The target was arsenate reductase: MKVYGLRACDTCRKAIRALAEAGHDPVLVDVRETPLDDATRARFLDAFGERLLNTRSTTWRGLPEAERARPPGEILADHPAAMKRPVIETGTGALHLGWDAGVRSALL

The starting antibody Fv, with VH and VL each numbered sequentially: VH: QVQLQESGAGLVKPSETLSLTCGVAGGKINGRLYSWIRQPPGKGLEWIGEIIVGIFADYNPSLKSRVTISVDTSKSQFSLKLSSVTAADTAVYYCARYAYDVPTRTKSSYWGQGTLVTVSS VL: DIQMTQSPSILSASVGDRVTITCRASQSVGNELAWYQQKPGKAPTLVIYDTTNLKSGVPSRFSGTESGTEFTLTISSLQPDDFATYYCQQYFSSPRTFGQGTKLEIK

The predicted pose of the binder on its target:
């Protein structure tokens, strides 16, 4: 089970802790340290669309208007920290976005 | 059956480093969540921190500047270091592991018996 | 940090009594709340996890409930082995935090 996010992200840390305590074997993929390849980014965008952009992040809010108008895939390639996190990939390849009650119910 | 055992010096001088090891017996160091908890004599429980093996450690903010938790998977051990101790760090120290049994969907926690560490001149 | 406020601090009761111990979280902890029992000189032992689930081997006279951010441990008919100190603990967010404890003692 892979958790895509940032090592310092509180929600990512909560998700990893809960998954480990529930007997999963989570692995953190820090998208700043290990940028998503094009195929993985495309799979995430296909699954989530514009929901994948974290428009509340300091990274997003710091972007010029022209940058925010670019295609989401290009934005995330250049600014990985603008990705909403975590993205959780199960062993079967199912994708989940965030750590709300629905995601917790599905995975715990 | 998983058994945990704390070991280390029971007496530590002020300003020195408290150092404890938790041995894990009766199973692999599988599962990734290990923690340290302490209890001053006659007082309540305080979570010191935890390690999620291979991912991160997380510490109580009140102790964060002085605490390190590490693991040695080859020895089935994890450890606590607490620097710059004072009399306020006198406590019984417990190591713990949390487990989840997938077939029964039940949780368990395994605690060591505890070891008293006294900080005194 | 999520504060866990436990009450009462001391509870005197007789064998056979129904007793309740409460724990209030300063903010939401979902269902990620455990109850521990601790006897003098011993490590805590898990009684209830995820608010309502009995740990394997714990007698059915123990139960847990919640209402919002208030959590209750109930012992329906107190037995001699139940005199101990009880702690709640939230594990929803870091740091994990314990209530101050409730000493359950013989009247």
């Amino acid at each position: 089970m892979k958790v895509y996010g940032l090592r310092a992200c509180d929600t990512c840390r909560k998700a990893i802790r809960a998954l480990a305590e529930a007997g999963h074997d989570p692995v953190l993929v820090d998208v700043r340290e290990t940028p998503l390849d094009d195929a993985t980014r495309a799979r995430f965008l296909d699954a989530f669309g514009e929901r994948l952009l974290n428009t509340r992040s300091t990274t997003w809010r710091g972007l010029p208007e022209a940058e925010r108008a670019r295609p989401p895939g290009e934005i995330l390639a250049d600014h990985p920290a603008a990705m909403k996190r975590p993205v959780i990939e199960t062993g079967t390849g199912a994708l989940h976005l965030g750590w709300d009650a629905g995601v917790r119910s599905a995975l715990l | 059956q998983v058994q945990l055992q704390e070991s280390g010096a029971g007496l530590v001088k002020p300003s020195e480093t408290l150092s404890l090891t938790c041995g894990v017996a009766g199973g692999k160091i599988n599962g990734r969540l290990y923690s340290w908890i302490r209890q001053p004599p006659g007082k309540g429980l305080e979570w010191i921190g935890e390690i999620i093996v291979g991912i991160f450690a997380d510490y109580n903010p009140s102790l964060k500047s002085r605490v390190t938790i590490s693991v040695d998977t080859s020895k089935s051990q994890f450890s606590l270091k607490l620097s710059s101790v004072t009399a306020a760090d006198t406590a019984v120290y417990y190591c713990a592991r949390y487990a989840y049994d997938v077939p029964t969907r039940t949780k368990s926690s395994y605690w060591g018996q505890g070891t008293l560490v006294t900080v005194s001149s | 940090d999520i504060q866990m406020t436990q009450s009462p601090s001391i509870l005197s009761a007789s064998v056979g009594d129904r007793v309740t111990i409460t724990c209030r979280a300063s903010q939401s902890v979902g269902n990620e709340l455990a109850w521990y029992q601790q006897k003098p000189g011993k490590a805590p032992t898990l009684v209830i996890y995820d608010t309502t689930n009995l740990k394997s081997g714990v007698p059915s006279r123990f139960s847990g409930t919640e209402s919002g951010t208030e959590f209750t441990l109930t012992i329906s008919s107190l037995q001699p082995d139940d005199f101990a100190t009880y702690y709640c603990q939230q594990y929803f967010s870091s740091p994990r935090t314990f209530g101050q404890g409730t000493k359950l003692e013989i009247k």

All structures and effects on binding here were computed, and none was tested by experiment.

The first round paired VH I52M with VH Y100V. VH Ile52 had rested against the target's Ile16 and Arg17, and VH Tyr100 against its Glu21 and Ala22. Predicted affinity was far lower, so the starting design remained the incumbent. The variant could not be placed reliably, and either replacement may have spoiled the fit against the target's helix.

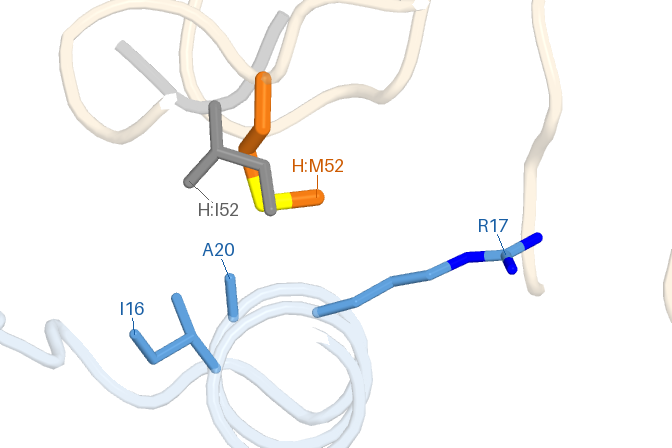
VH I52M near Ile16, Arg17 and Ala20, with the old side chain gray, the new one orange and target residues blue. Dashes in these pictures mark polar contacts in a single prediction; the text goes by what most predictions agree on, which may be fewer bonds.

VH I55V shortened a residue that lay against the target's Ile16, Pro26 and Leu28 and hydrogen-bonded through its backbone to Arg7. Computed binding went up sharply, making this the incumbent. The valine kept only the Ile16 contact. Elsewhere, VH Lys28 gained a salt bridge to target Asp25, while VH Arg32 and Lys107 settled against target Gly23 and Glu21, respectively. VH Leu33 and Ala57 lost contacts. The smaller side chain may have let the whole antibody sit more favorably.

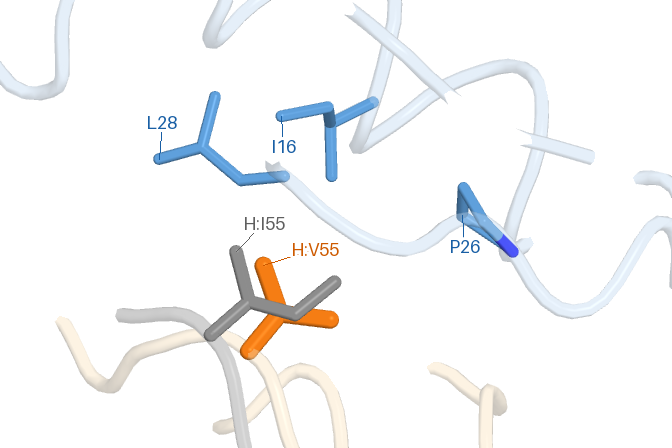
VH I55V with target Ile16, Pro26 and Leu28.

Next came VH Y100I. The tyrosine touched the target's Glu21, Ala22 and Leu108 and shared a backbone hydrogen bond with Glu21. The replacement was predicted to be severely damaging and was dropped. No dependable pose emerged, perhaps because a branched side chain could not cover the same surface as a broad ring.

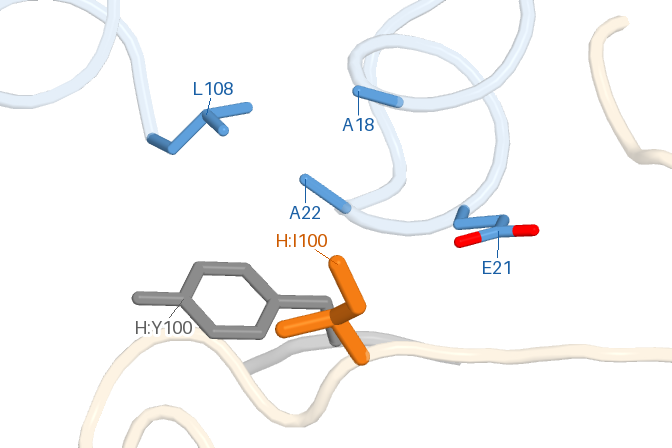
VH Y100I beside target Ala18, Glu21, Ala22 and Leu108.

VL S94L enlarged a serine that had no stable contact with the target. By the model, this variant was less likely to bind, and the incumbent stayed. The leucine reached target Arg17, and new polar contacts formed elsewhere, but VH Glu50 stopped packing against Arg17 and VH Lys107 lost its packing and salt bridge with target Glu21. Those losses may have outweighed the gains.

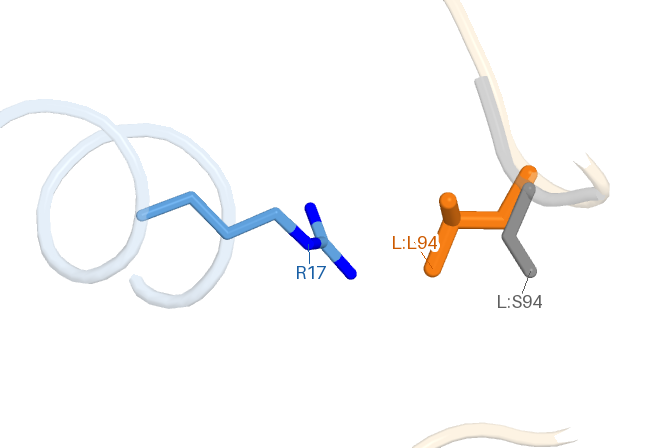
VL S94L next to target Arg17.

In round five, VH R105S replaced an arginine that only grazed the target's Ser105. Computed binding went down steeply, and the arginine was retained. The variant had no reliable pose, and so faint an original contact did not explain the drop.

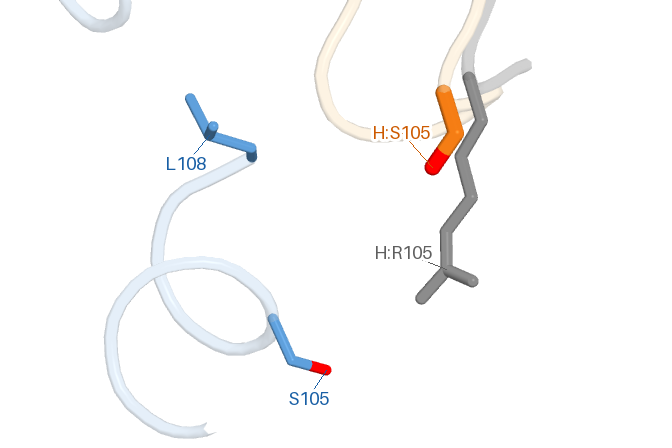
VH R105S, overlaid on the incumbent's pose, with target Ser105 and Leu108.

VH R32F and VH I52H were tried together. The arginine had touched target Gly23 and formed a salt bridge with Asp25, while the isoleucine sat against target Ile16, Arg17 and Ala20. The pair was predicted to be highly damaging and was discarded. No trustworthy complex was obtained. Losing the charge pair or putting a polar ring on a largely nonpolar patch could each have contributed.

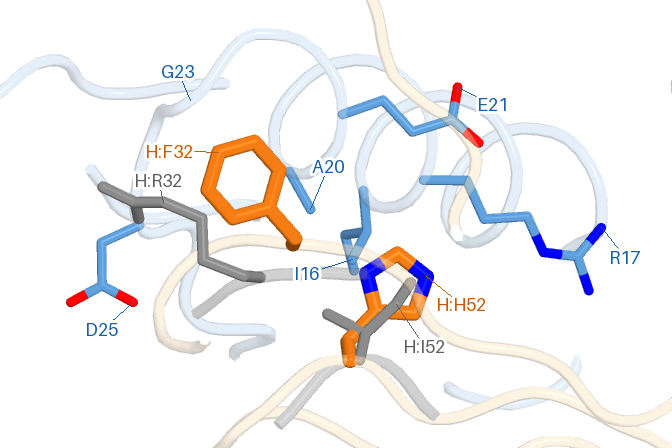
VH I52H and R32F among target Ile16, Arg17, Ala20, Glu21, Gly23 and Asp25.

Round seven combined VH I52V, on that same patch, with VH K107R, at a lysine that packed and paired with target Glu21. Predicted affinity was higher, and both replacements entered the incumbent. Valine preserved the isoleucine's contacts, and arginine kept the salt bridge. Target Arg17 gained packing from VH Phe56 and a salt bridge from VH Asp58, while losing packing from VH Glu50 and VL Arg96. VL Phe92 also settled against target Lys14. This rearrangement may have helped, though neither replacement could be credited alone.

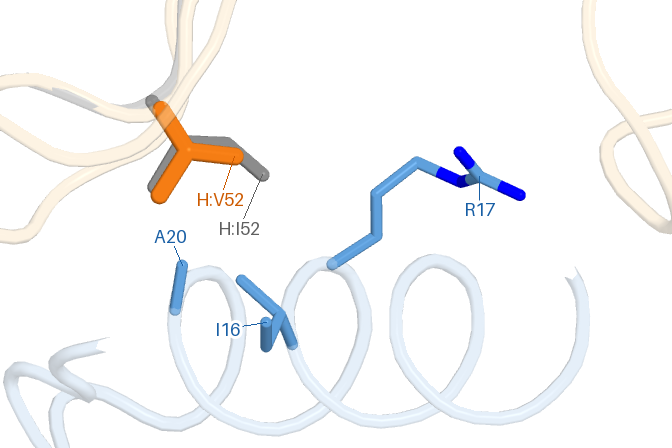
VH I52V with target Ile16, Arg17 and Ala20.

VH E50R and VH V55A followed, changing a glutamate paired with target Arg17 and a valine touching target Ile16. The model rated the variant far less likely to bind, so neither was kept. Its placement was uncertain. Repulsion between the arginines was a plausible cause, as was reduced packing from the small alanine.

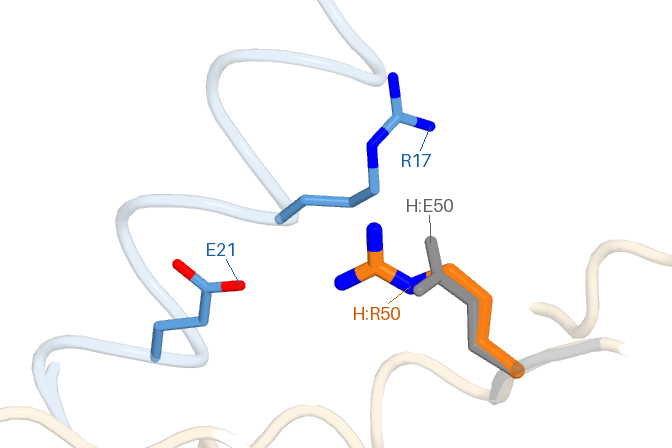
VH E50R, overlaid on the incumbent's pose, with target Arg17 and Glu21.

VH N30E put a negative charge where asparagine had just brushed target Asp25. It was predicted to be tolerated, with essentially no change, and the incumbent stood. The glutamate was equally peripheral, probably too loosely engaged for the like charges to matter.

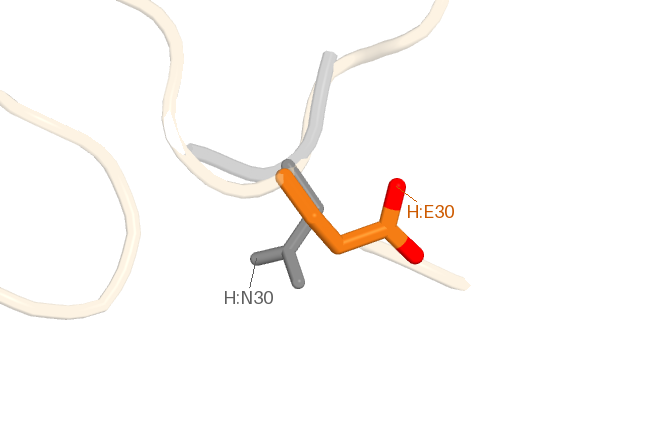
VH N30E, with no target residue close enough to draw.

Round ten joined VH Y100N, at the tyrosine lying against target Glu21, Ala22 and Leu108, with VL E32R, at a glutamate paired with target Lys14. Predicted affinity was much lower, and both were set aside. Asparagine kept the backbone hydrogen bond but packed only against Ala22. The new arginine paired with target Glu21, and VL Phe92 lost its hold on Lys14. Both the reduced packing and the release of Lys14 may have hurt.

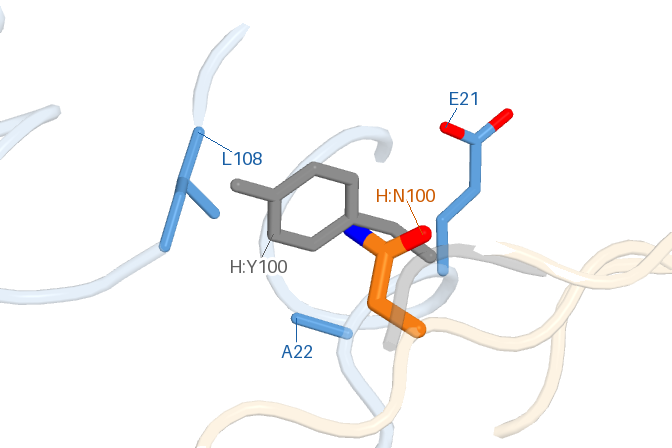
VH Y100N near target Glu21, Ala22 and Leu108.

VH Y100H revisited that tyrosine alongside VH V52T, whose valine touched target Ile16, Arg17 and Ala20. Computed binding went far down, leaving the incumbent in place. Histidine kept the tyrosine's contacts except for target Leu108, and threonine touched only Ile16. The smaller ring may have lacked reach, while threonine's hydroxyl may have suited the patch less than valine's methyl group.

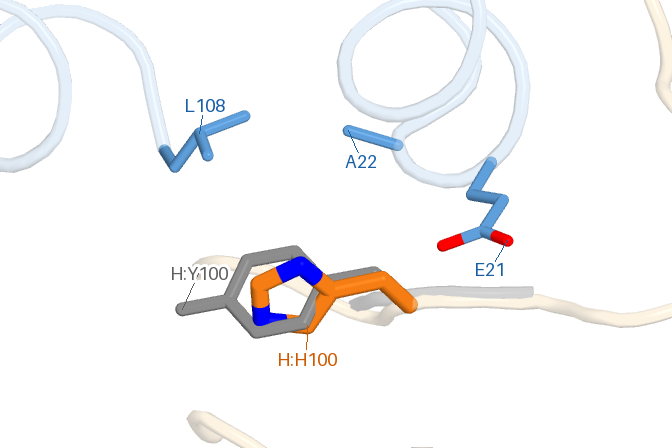
VH Y100H beside target Glu21, Ala22 and Leu108.

VH Y100I then returned with VH F56D, so that both the ring on target Glu21, Ala22 and Leu108 and the ring across target Arg13, Ile16 and Arg17 were exchanged. The combination was predicted to be very damaging and was not adopted. No convincing pose was found. Since VH Y100I had already been costly alone, the aspartate's share was unclear.

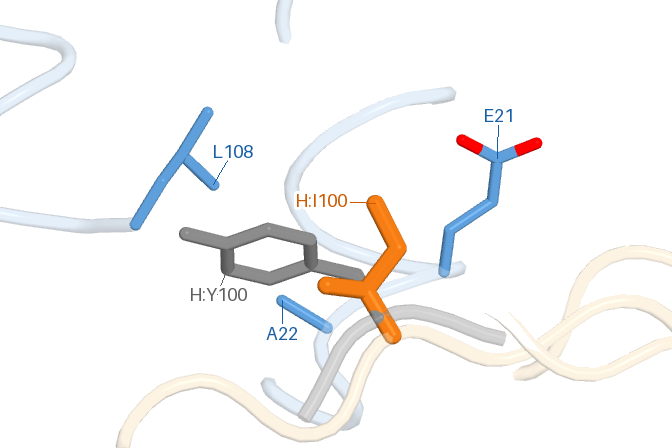
VH Y100I with target Glu21, Ala22 and Leu108.

Round thirteen tested VH D58G and VL F92Y. The aspartate had formed salt bridges with target Arg13 and Arg17, and the phenylalanine had met target Lys14 through packing and a backbone hydrogen bond. Predicted affinity was lower, and the incumbent held. Tyrosine preserved the Lys14 contacts, whereas glycine made no lasting contact. The missing salt bridges were the likelier cause, despite new contacts with Arg17 from VH Glu50 and VL Ser94.

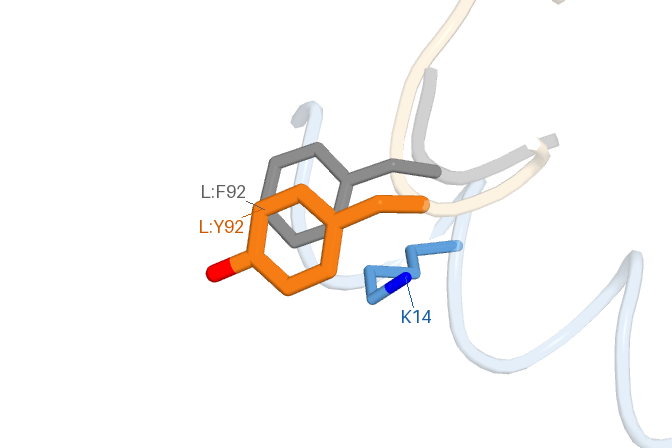
VL F92Y next to target Lys14.

VH Y98Q replaced a tyrosine that leaned on target Glu21. Computed binding was about level, so the incumbent was unchanged. Glutamine packed against the same residue, suggesting that this contact did not require a ring.

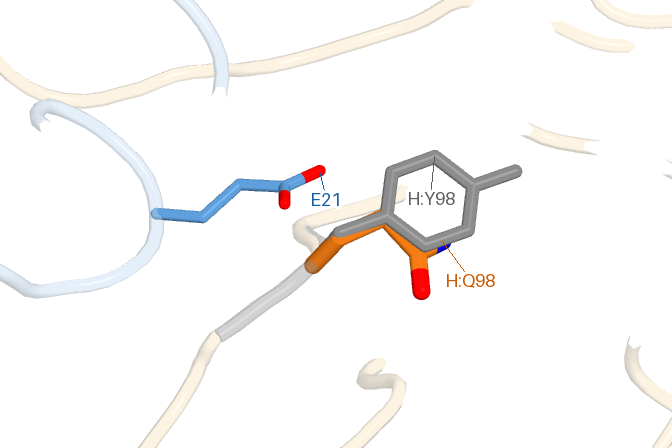
VH Y98Q beside target Glu21.

VH Y98F changed that tyrosine again, together with VL S94L, whose serine now skimmed target Arg17. The pair was predicted to be advantageous and joined the incumbent. Leucine packed against Arg17, while phenylalanine hardly reached Glu21. VH Tyr100 and VL Phe92 stopped packing against target Glu21 and Lys14, respectively. VL S94L alone had lowered predicted affinity earlier, so its effect may have depended on VH Y98F or on the replacements from round seven.

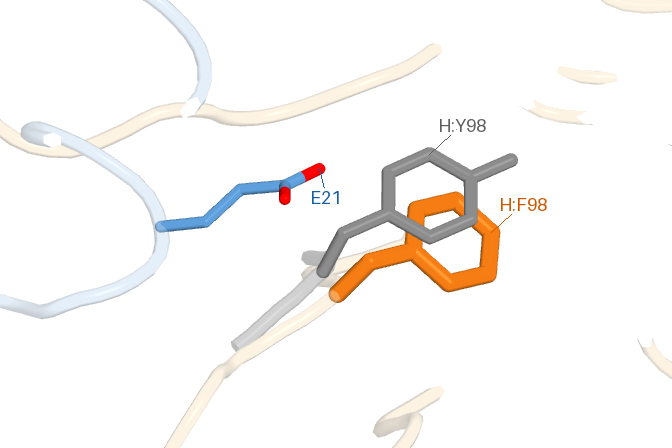
VH Y98F near target Glu21.

Round sixteen brought VH F56Q and VH V102Y. The phenylalanine had covered target Arg13, Ile16 and Arg17, and the valine had touched target Leu108. By the model, the variant was much less likely to bind, and it was dropped. It could not be positioned with confidence, possibly because glutamine offered less nonpolar surface or tyrosine crowded Leu108.

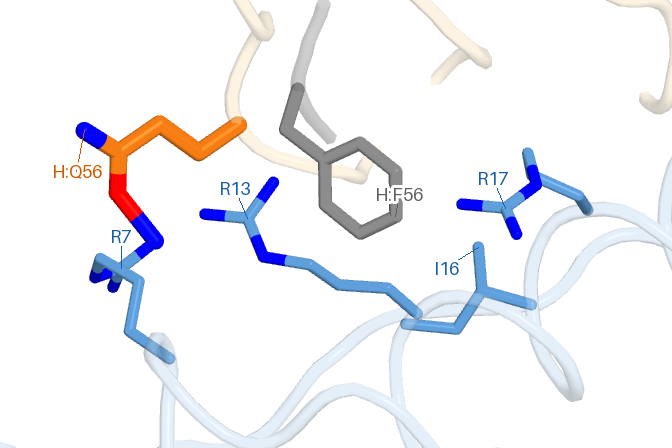
VH F56Q among target Arg7, Arg13, Ile16 and Arg17.

The best design carried VH I52V, I55V, Y98F and K107R plus VL S94L, and its predicted affinity was far higher than at the start: VH: QVQLQESGAGLVKPSETLSLTCGVAGGKINGRLYSWIRQPPGKGLEWIGEIVVGVFADYNPSLKSRVTISVDTSKSQFSLKLSSVTAADTAVYYCARFAYDVPTRTRSSYWGQGTLVTVSS VL: DIQMTQSPSILSASVGDRVTITCRASQSVGNELAWYQQKPGKAPTLVIYDTTNLKSGVPSRFSGTESGTEFTLTISSLQPDDFATYYCQQYFSLPRTFGQGTKLEIK

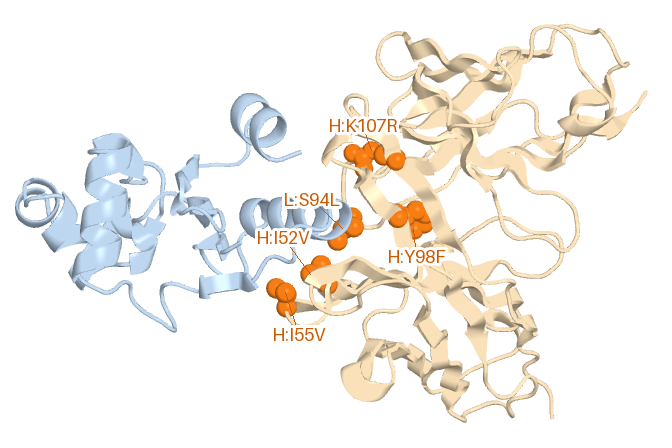
The final complex, with the target pale blue, the binder pale orange and side chains that differ from the start as orange spheres.

Overall, the predictions favored nonpolar packing along the target's helix from Arg13 to Ala22, surrounded by complementary charges. Valines at VH 52 and 55 and phenylalanine at VH 56 covered the area around target Ile16, with valine at VH 55 the only gain traced to a single replacement. VH Tyr100 and Val102 reached target Leu108. Acidic side chains at VH 50 and 58 met the target's arginines, while basic ones at VH 28 and 32 met its Asp25, and those at VH 107 and VL 96 its Glu21.

The predictions argued against replacing VH Tyr100 or Arg105. They also disfavored methionine or polar residues at VH 52, polar residues at VH 56, and removing or reversing paired charges, although that evidence came from combined replacements. VH 30 and 98 appeared more permissive, and leucine at VL 94 was favored only in combination.